# Editing a minibinder against a Pseudomonas DUF6957 family protein

The target is a DUF6957 family protein from Pseudomonas.

Target sequence: MNPVNGNEAAFPPSVDSCLATVSGFLNAPGEPLMGLDMTEGEAIALAKQHFPDKPYCLVSNWMLIKMDADERSLKAIQRIGSEPYLVYAHKVLQDSAGRFCRGDWVRSTLQVSFTHGGLFETVNTVYVLVGAGLTKTADPDVVMSIHG

Starting binder sequence: ERERARRRLLRFLAVVKNPEARRLGEEALRYVEENPDAGDDEFMDALAAFARDVQYVYESLGHEPGVHQFSQLFMILLHARAAMEN

Folding the sequences together gives this model.
Amino acid sequence: MNPVNGNEAAFPPSVDSCLATVSGFLNAPGEPLMGLDMTEGEAIALAKQHFPDKPYCLVSNWMLIKMDADERSLKAIQRIGSEPYLVYAHKVLQDSAGRFCRGDWVRSTLQVSFTHGGLFETVNTVYVLVGAGLTKTADPDVVMSIHG
Amino acid sequence: ERERARRRLLRFLAVVKNPEARRLGEEALRYVEENPDAGDDEFMDALAAFARDVQYVYESLGHEPGVHQFSQLFMILLHARAAMEN
Repeated sequence: MNPVNGNEAAFPPSVDSCLATVSGFLNAPGEPLMGLDMTEGEAIALAKQHFPDKPYCLVSNWMLIKMDADERSLKAIQRIGSEPYLVYAHKVLQDSAGRFCRGDWVRSTLQVSFTHGGLFETVNTVYVLVGAGLTKTADPDVVMSIHG
Repeated sequence: ERERARRRLLRFLAVVKNPEARRLGEEALRYVEENPDAGDDEFMDALAAFARDVQYVYESLGHEPGVHQFSQLFMILLHARAAMEN
């Protein structure tokens, strides 16, 4: 029987501690932010108009998360062509690539662009932010621990 | 920094279970081991390219088992590149 390896380089200090921290972050209040004020169909049409060659993921109950990265990490993120923002959404409304069902949660990767007040582009996907959401700030390790 | 990156990739590969995360980690490790003479800018650009690939593959997947291991690999690559920034 192999003991559990507490390798800090590849994993957070403890799974239970990480889960409690992530749950606390997701449930904490945040600052209000409005996304697209339109129907699901209108939002999809807007995403297809501006990003016709990229899959879209329409979401509600979302939050825009700013990663509180130190200066070196910020430079590294920007060299990847990204900015230190991600989206977490409690509810996928529709995913054009079939990765998620309606009602699934989703966490994006880093922001490539954020335009039109609700089109959050990553390297692979456009997350379409519908209705009211939140903005929050978190450490990179907390954000990157949001998963299934 | 390069030796630290190599050791962290080895530790990751010892426990990774997601086949795509393993493949990407193996590609990054192979680069690090096969390019000891790469200049710092070239090495940092390679790490950035690997990190971008990790994110791309992560987003191509749904909520399958082990998908969290992509975030672990991404942070290894990001930290290694950040440690080399001036």

No experiment underlies the structures or binding outcomes described here; all are computed predictions.

## Trial 1: Q72L + E85D + N86Q

At the binder's tail, Glu85 lies against target Arg72 and Lys75, its backbone hydrogen bonding to the arginine. Binder Asn86 grazes that lysine, and binder Gln72 has no lasting contact.

Predicted affinity falls sharply, and the starting design remains the parent sequence. The new Asp85 only brushes target Arg72, Leu72 grazes target Met144, and Gln86 has no steady partner. Shortening residue 85 may loosen the tail, although the edits cannot be separated.

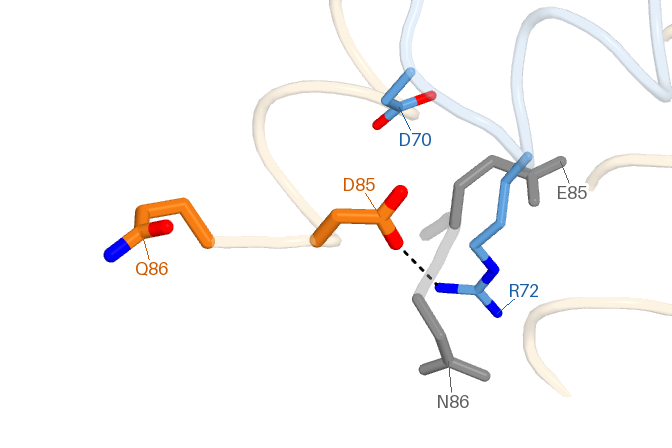
E85D and N86Q near target Asp70 and Arg72, with the old binder overlaid on the new pose, old side chains gray, new ones orange and target residues blue. Each close-up shows one of several predicted models, with close polar atoms joined by dashes; only those that persist from model to model count as bonds in the text.

## Trial 2: F12H + D53E + G66H

Binder Phe12 sits in helix 1, Asp53 in helix 3 and Gly66 in a loop. None touches the target consistently.

The variant is predicted to bind better and becomes the parent sequence. The replacements make no steady contacts either. Elsewhere, binder Ala48 meets target Ile80, while binder Glu59 loses a hydrogen bond to the backbone of target Asn124. These shifts do not clearly explain the gain.

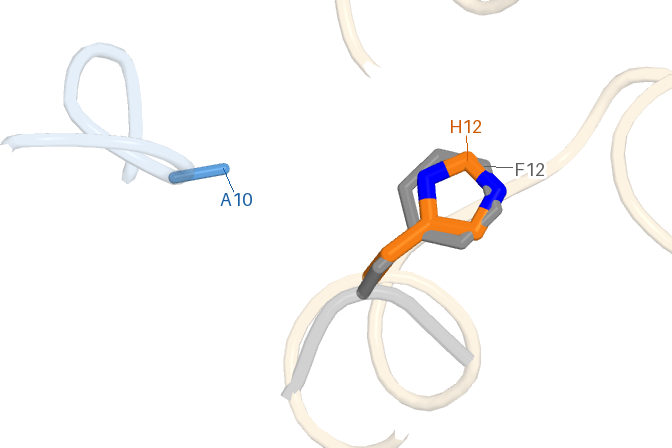
F12H, shown with target Ala10.

## Trial 3: L61V + S71D + H79Q

In binder helix 4, Ser71 hydrogen bonds to target Arg107 and touches Met144, while His79 rests on target Phe11. Binder Leu61, in helix 3, skims target Phe100.

Predicted affinity rises, and all three edits are carried forward. Binder Asp71 forms a salt bridge with target Arg107 and still touches Met144; binder Val61 and Gln79 have no regular partners. A better polar match to the arginine is a plausible reason, but the other edits may contribute.

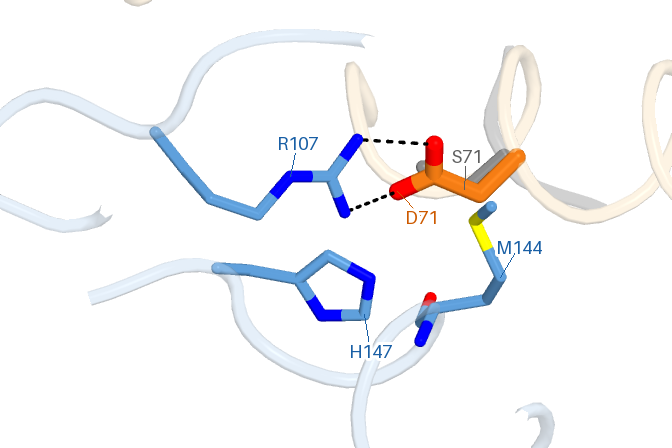
S71D beside target Arg107, Met144 and His147.

## Trial 4: A48L + A51R + R81Q

Ala48 and Ala51 of binder helix 3 both touch target Ile80. Binder Arg81, in helix 4, lies against target Ala76 and the similarly charged Arg79.

The combination is predicted to be severely damaging and is dropped. Binder Leu48 reaches target Arg79 and Ile80, and binder Arg51 and Gln81 meet target Ala76. However, binder Tyr56 loses target Val123 and binder Leu78 loses target Ile77. Larger residues in place of the alanines may disturb how the helices sit.

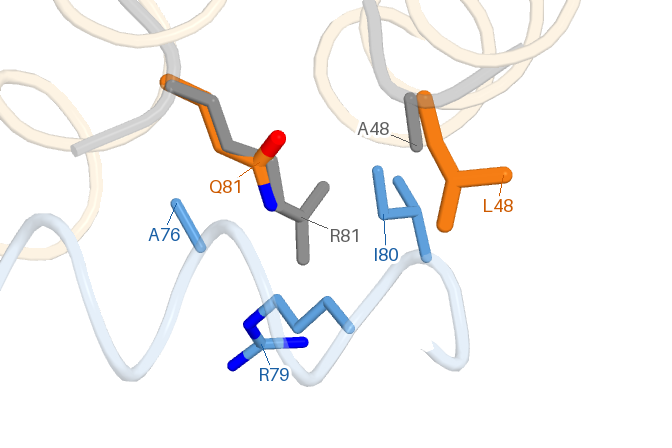
R81Q and A48L with target Ala76, Arg79 and Ile80.

## Trial 5: E59A + R81A + A82F

Glu59, in binder helix 3, hydrogen bonds to target Thr109, Thr122, Thr125 and Tyr127. Binder Arg81 contacts target Ala76 and Arg79, and binder Ala82 touches target Arg72.

This is a much poorer predicted binder, so the parent sequence stands. Its placement on the target is too uncertain to assign new contacts. Alanine cannot accept the side-chain hydrogen bonds that glutamate does, making E59A a likely, though unisolated, cause.

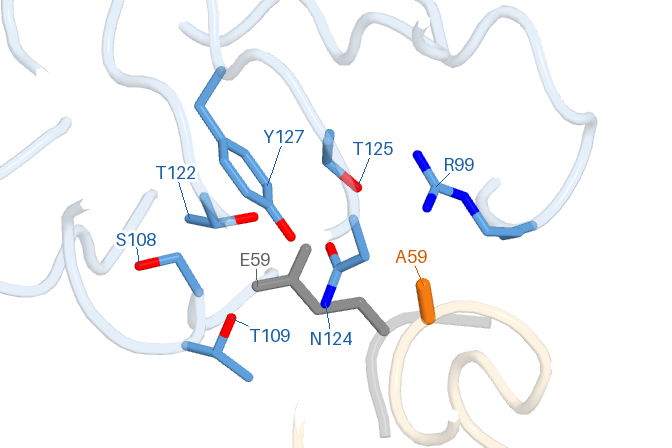
E59A with target Arg99, Thr109, Thr122, Asn124, Thr125 and Tyr127.

## Trial 6: A5L

Ala5, in binder helix 1, has no persistent contact with the target.

Leucine is predicted to be tolerated without clear benefit and is not kept. It also finds no partner, which probably explains why its extra bulk matters little.

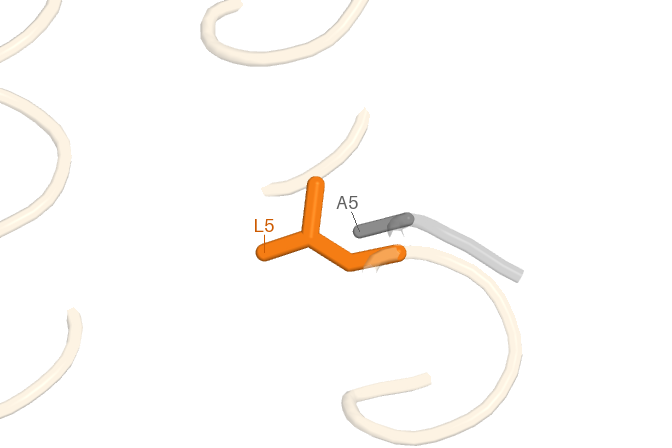
A5L, with no target residue near enough to draw.

## Trial 7: E59V + L78I + A83L

Binder Glu59 bonds to the target's threonine cluster and Tyr127. In binder helix 4, Leu78 rests against target Ala76 and Ile77, while Ala83 just reaches target Arg72.

The edits are predicted to destabilize the complex greatly and are discarded. No reliable binding arrangement emerges. Valine, like alanine, lacks a polar side chain, so suspicion again falls on losing Glu59, though the accompanying edits could share the blame.

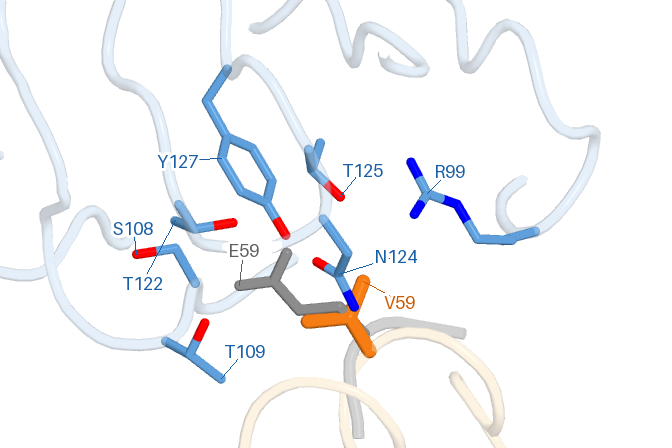
E59V with target Arg99, Thr109, Thr122, Asn124, Thr125 and Tyr127.

## Trial 8: A48R + Q55N + Y56R

Along helix 3, binder Ala48 touches target Ile80, and binder Tyr56 covers target Val123 and Asn124. Binder Gln55 lies against target Thr109 and Leu110, hydrogen bonding to the leucine's backbone.

Predicted affinity falls steeply, leaving the parent sequence unchanged. The binder sits differently, with Asn55 and Arg56 disengaged and Arg48 near target Arg79. Charge repulsion, a shorter amide and a missing aromatic ring could each contribute.

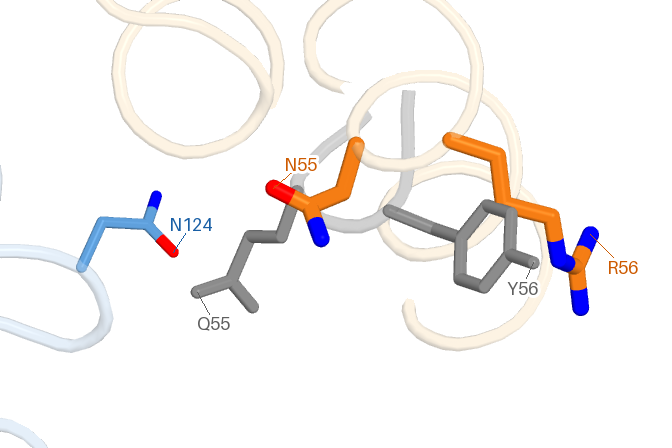
Q55N and Y56R near target Asn124, with the old binder overlaid on the new pose.

## Trial 9: Q55L + Y56I + D71F

Binder Gln55 bonds to the backbone of target Leu110, binder Tyr56 contacts target Val123 and Asn124, and binder Asp71 pairs with target Arg107.

The variant is predicted to bind far worse and is set aside. Ile56 preserves the tyrosine's contacts, but Leu55 loses the backbone bond. Phe71 touches target Leu86, Arg107, Val143 and Met144 without a salt bridge. Added nonpolar contact apparently fails to repay the lost polar interactions.

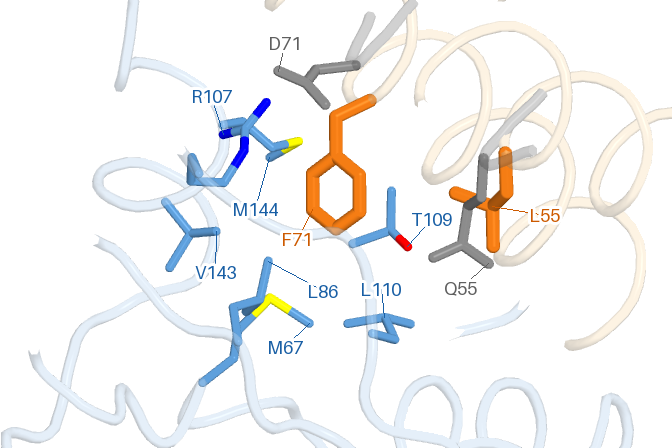
D71F and Q55L among target Leu86, Arg107, Thr109, Leu110, Val143 and Met144.

## Trial 10: S60Q + D71E + L78I

Binder Ser60, in helix 3, hydrogen bonds to target Asn124. Binder Asp71 bridges to target Arg107, and binder Leu78 meets target Ala76 and Ile77.

Together the edits are predicted to be highly damaging, and none is retained. The binder cannot be placed with confidence, so contacts offer no explanation. Glutamine and glutamate add length and isoleucine moves a branch point, any of which might spoil a close fit.

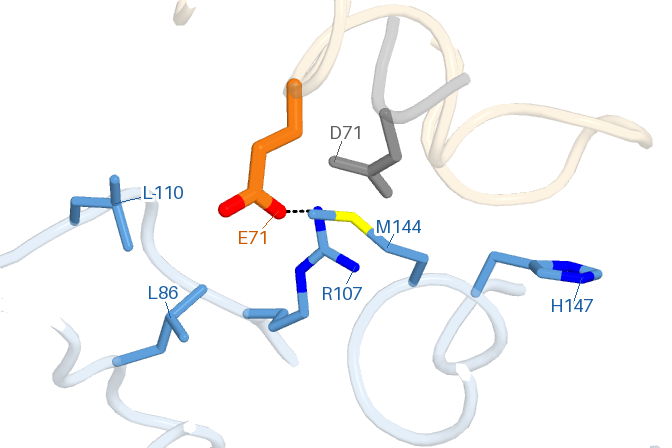
D71E with target Leu86, Arg107, Leu110, Met144 and His147.

## Trial 11: R81I

Binder Arg81 leans on target Ala76 and Arg79, bringing two positive charges together.

Isoleucine is predicted to be advantageous and enters the parent sequence. It nestles against target Ala76 and Ile80. Target Arg79 now forms salt bridges with binder Asp41 and Asp45 and touches binder Met44. This lone edit probably helps both by matching a nonpolar patch and by removing repulsion, letting the target's arginine engage helix 3.

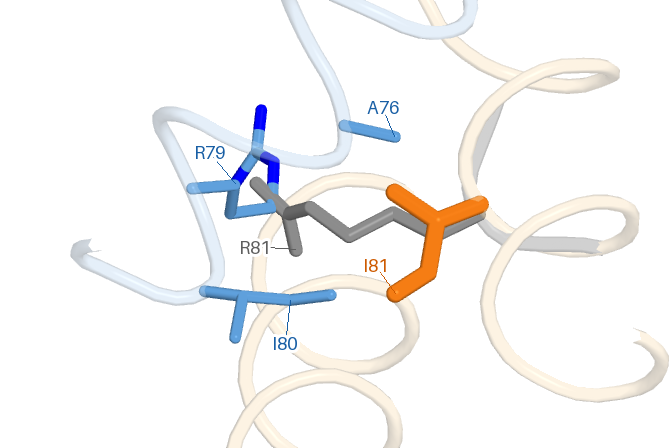
R81I beside target Ala76, Arg79 and Ile80.

## Trial 12: A82I

Near the end of helix 4, binder Ala82 touches target Arg72.

Predicted affinity holds about level, and alanine stays. Ile82 adds contact with target Ser73 and bonds through its backbone to target Arg72, but binder Leu78 loses target Ile77. The gains and loss may cancel.

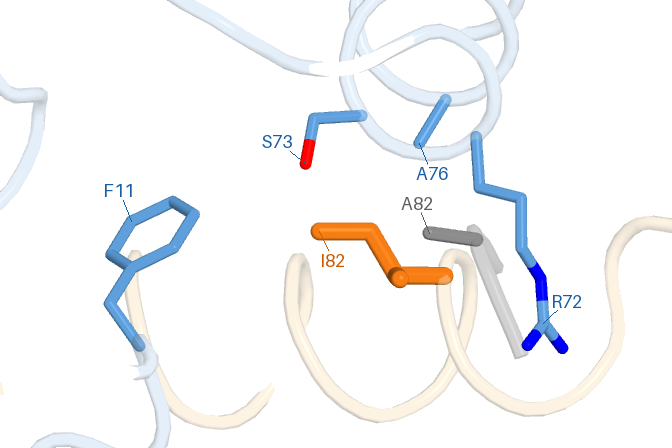
A82I with target Phe11, Arg72, Ser73 and Ala76.

## Trial 13: D71N

Binder Asp71 makes a salt bridge with target Arg107 and rests on Met144.

The variant is predicted to bind about as well, and the parent sequence keeps aspartate. Asn71 hydrogen bonds to target Arg107 and the backbone of Met144, while binder Tyr58 loses its bond to that arginine's backbone. A compact polar group thus seems sufficient here, even without a negative charge.

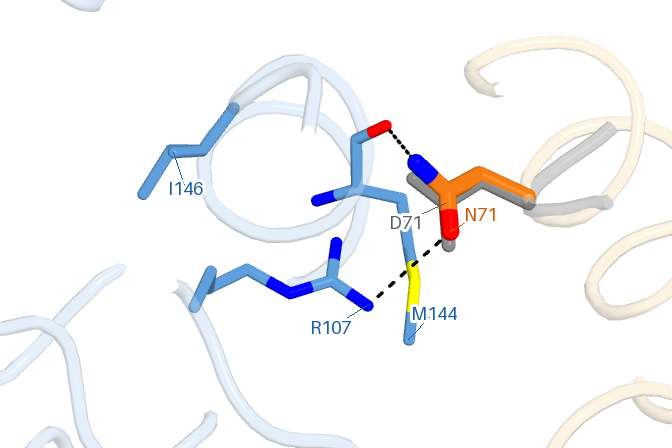
D71N near target Arg107, Met144 and Ile146.

## Trial 14: D45E + I81L + N86E

Binder Asp45 pairs with target Arg79, and binder Ile81 covers target Ala76 and Ile80. Binder Asn86 makes a backbone hydrogen bond to target Lys75.

These edits are predicted to be tolerated, with little net change, and are not adopted. Glu45 keeps the salt bridge and Leu81 the nonpolar contacts, while Glu86 merely brushes target Arg72. Preserving the chemistry at positions 45 and 81 appears to be enough.

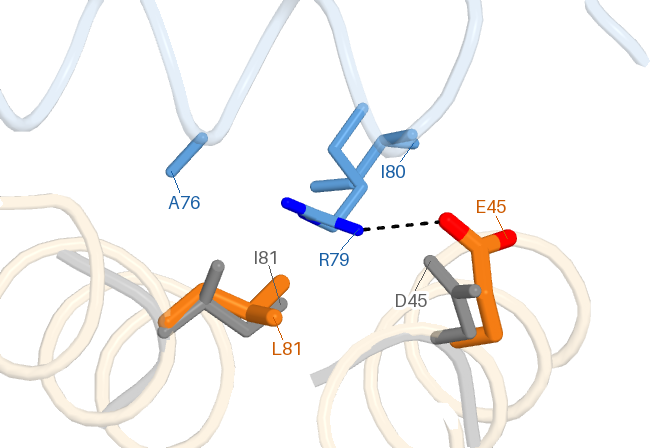
I81L and D45E with target Ala76, Arg79 and Ile80.

## Trial 15: A48I + H63T + A82L

His63, in the loop after binder helix 3, lies against target Phe100 and Trp105 and bonds to the tryptophan's backbone. Binder Ala48 touches target Arg79 and Ile80, and binder Ala82 touches target Arg72.

A far poorer predicted binder results, and it is rejected. Thr63 retains only target Phe100 and Ile48 only target Arg79, though Leu82 adds target Ala76. Binder Asp41 and Asp45 lose their salt bridges. Both a looser loop and crowding at position 48 are plausible causes.

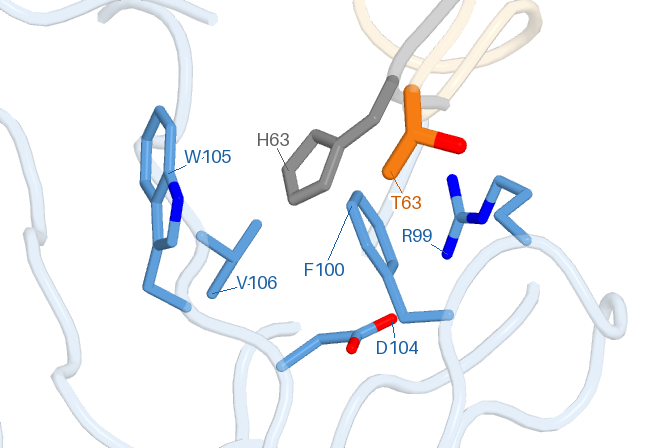
H63T near target Arg99, Phe100, Asp104, Trp105 and Val106.

## Trial 16: R52K + Y58F + F74P

In helix 3, binder Arg52 and Tyr58 hydrogen bond to the backbones of target Ile80 and Arg107, respectively. Binder Phe74, in helix 4, spans target Ile80, Leu110 and Met144.

Predicted affinity falls a long way, so the parent sequence is retained. Both backbone bonds vanish: Lys52 moves to target Val123, and Phe58, lacking a hydroxyl, keeps only target Thr109. Pro74 makes no stable contact and may distort its helix. Each edit removes an interaction, so all could contribute.

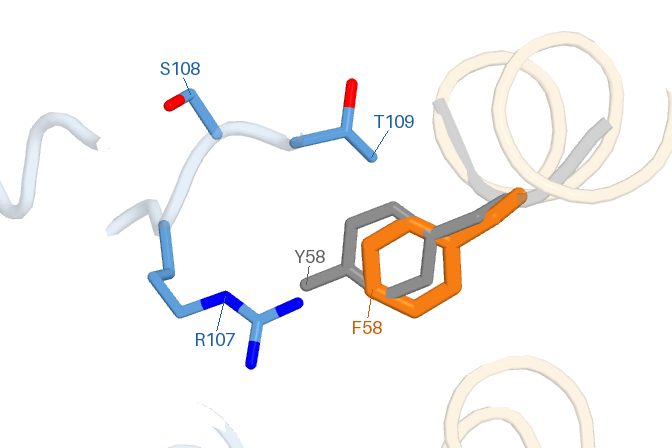
Y58F beside target Arg107, Ser108 and Thr109.

## Trial 17: D41N + A48Y + D71Y

Binder Asp41 and Asp71 form salt bridges with target Arg79 and Arg107, respectively. Binder Ala48 sits against target Arg79 and Ile80.

The set is predicted to destabilize the complex severely and is not carried forward. Both salt bridges disappear, with Tyr71 keeping only target Met144. Tyr48 gains target Ala76, but binder Met44, Ala51 and Arg52 lose their packing on that target helix. The ring at 48 may wedge the surfaces apart, compounding the polar losses.

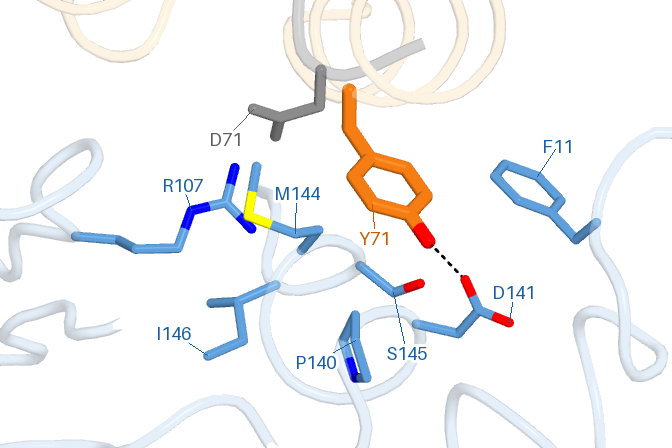
D71Y among target Phe11, Arg107, Pro140, Asp141 and Met144.

## The design with F12H + D53E + L61V + G66H + S71D + H79Q + R81I

The best design comes from trial 11 and includes the edits of trials 2 and 3. It is predicted to bind far better than the start, with a confidently modelled interface.

Final binder sequence: ERERARRRLLRHLAVVKNPEARRLGEEALRYVEENPDAGDDEFMDALAAFAREVQYVYESVGHEPHVHQFDQLFMILLQAIAAMEN

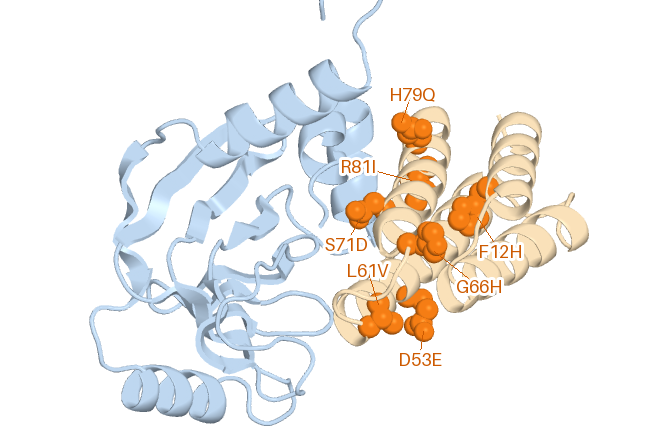
The whole final complex, with the target pale blue, the binder pale orange and side chains that differ from the start as orange spheres.

## What this target wants from a binder

The predictions favor keeping a polar core: binder Glu59 among the target's threonines and Tyr127, with binder Gln55, Tyr58 and His63 bonding to target backbone. Beside it, binder Tyr56, Phe74 and Leu78 supply nonpolar packing. These positions change only in combinations, so their individual importance is inferred.

The clearest preference is at binder position 81, where isoleucine, and apparently leucine, suits target Ala76 and Ile80. Nearby, the favored design offers target Arg79 acidic residues at binder positions 41 and 45, and keeps small alanines at 48 and 51. At binder position 71, compact aspartate or asparagine suits target Arg107.

The predictions argue against positive charge near target Arg79. Less directly, they disfavor bulk at binder position 48, nonpolar replacements for Glu59, aromatic rings at 71 and proline at 74.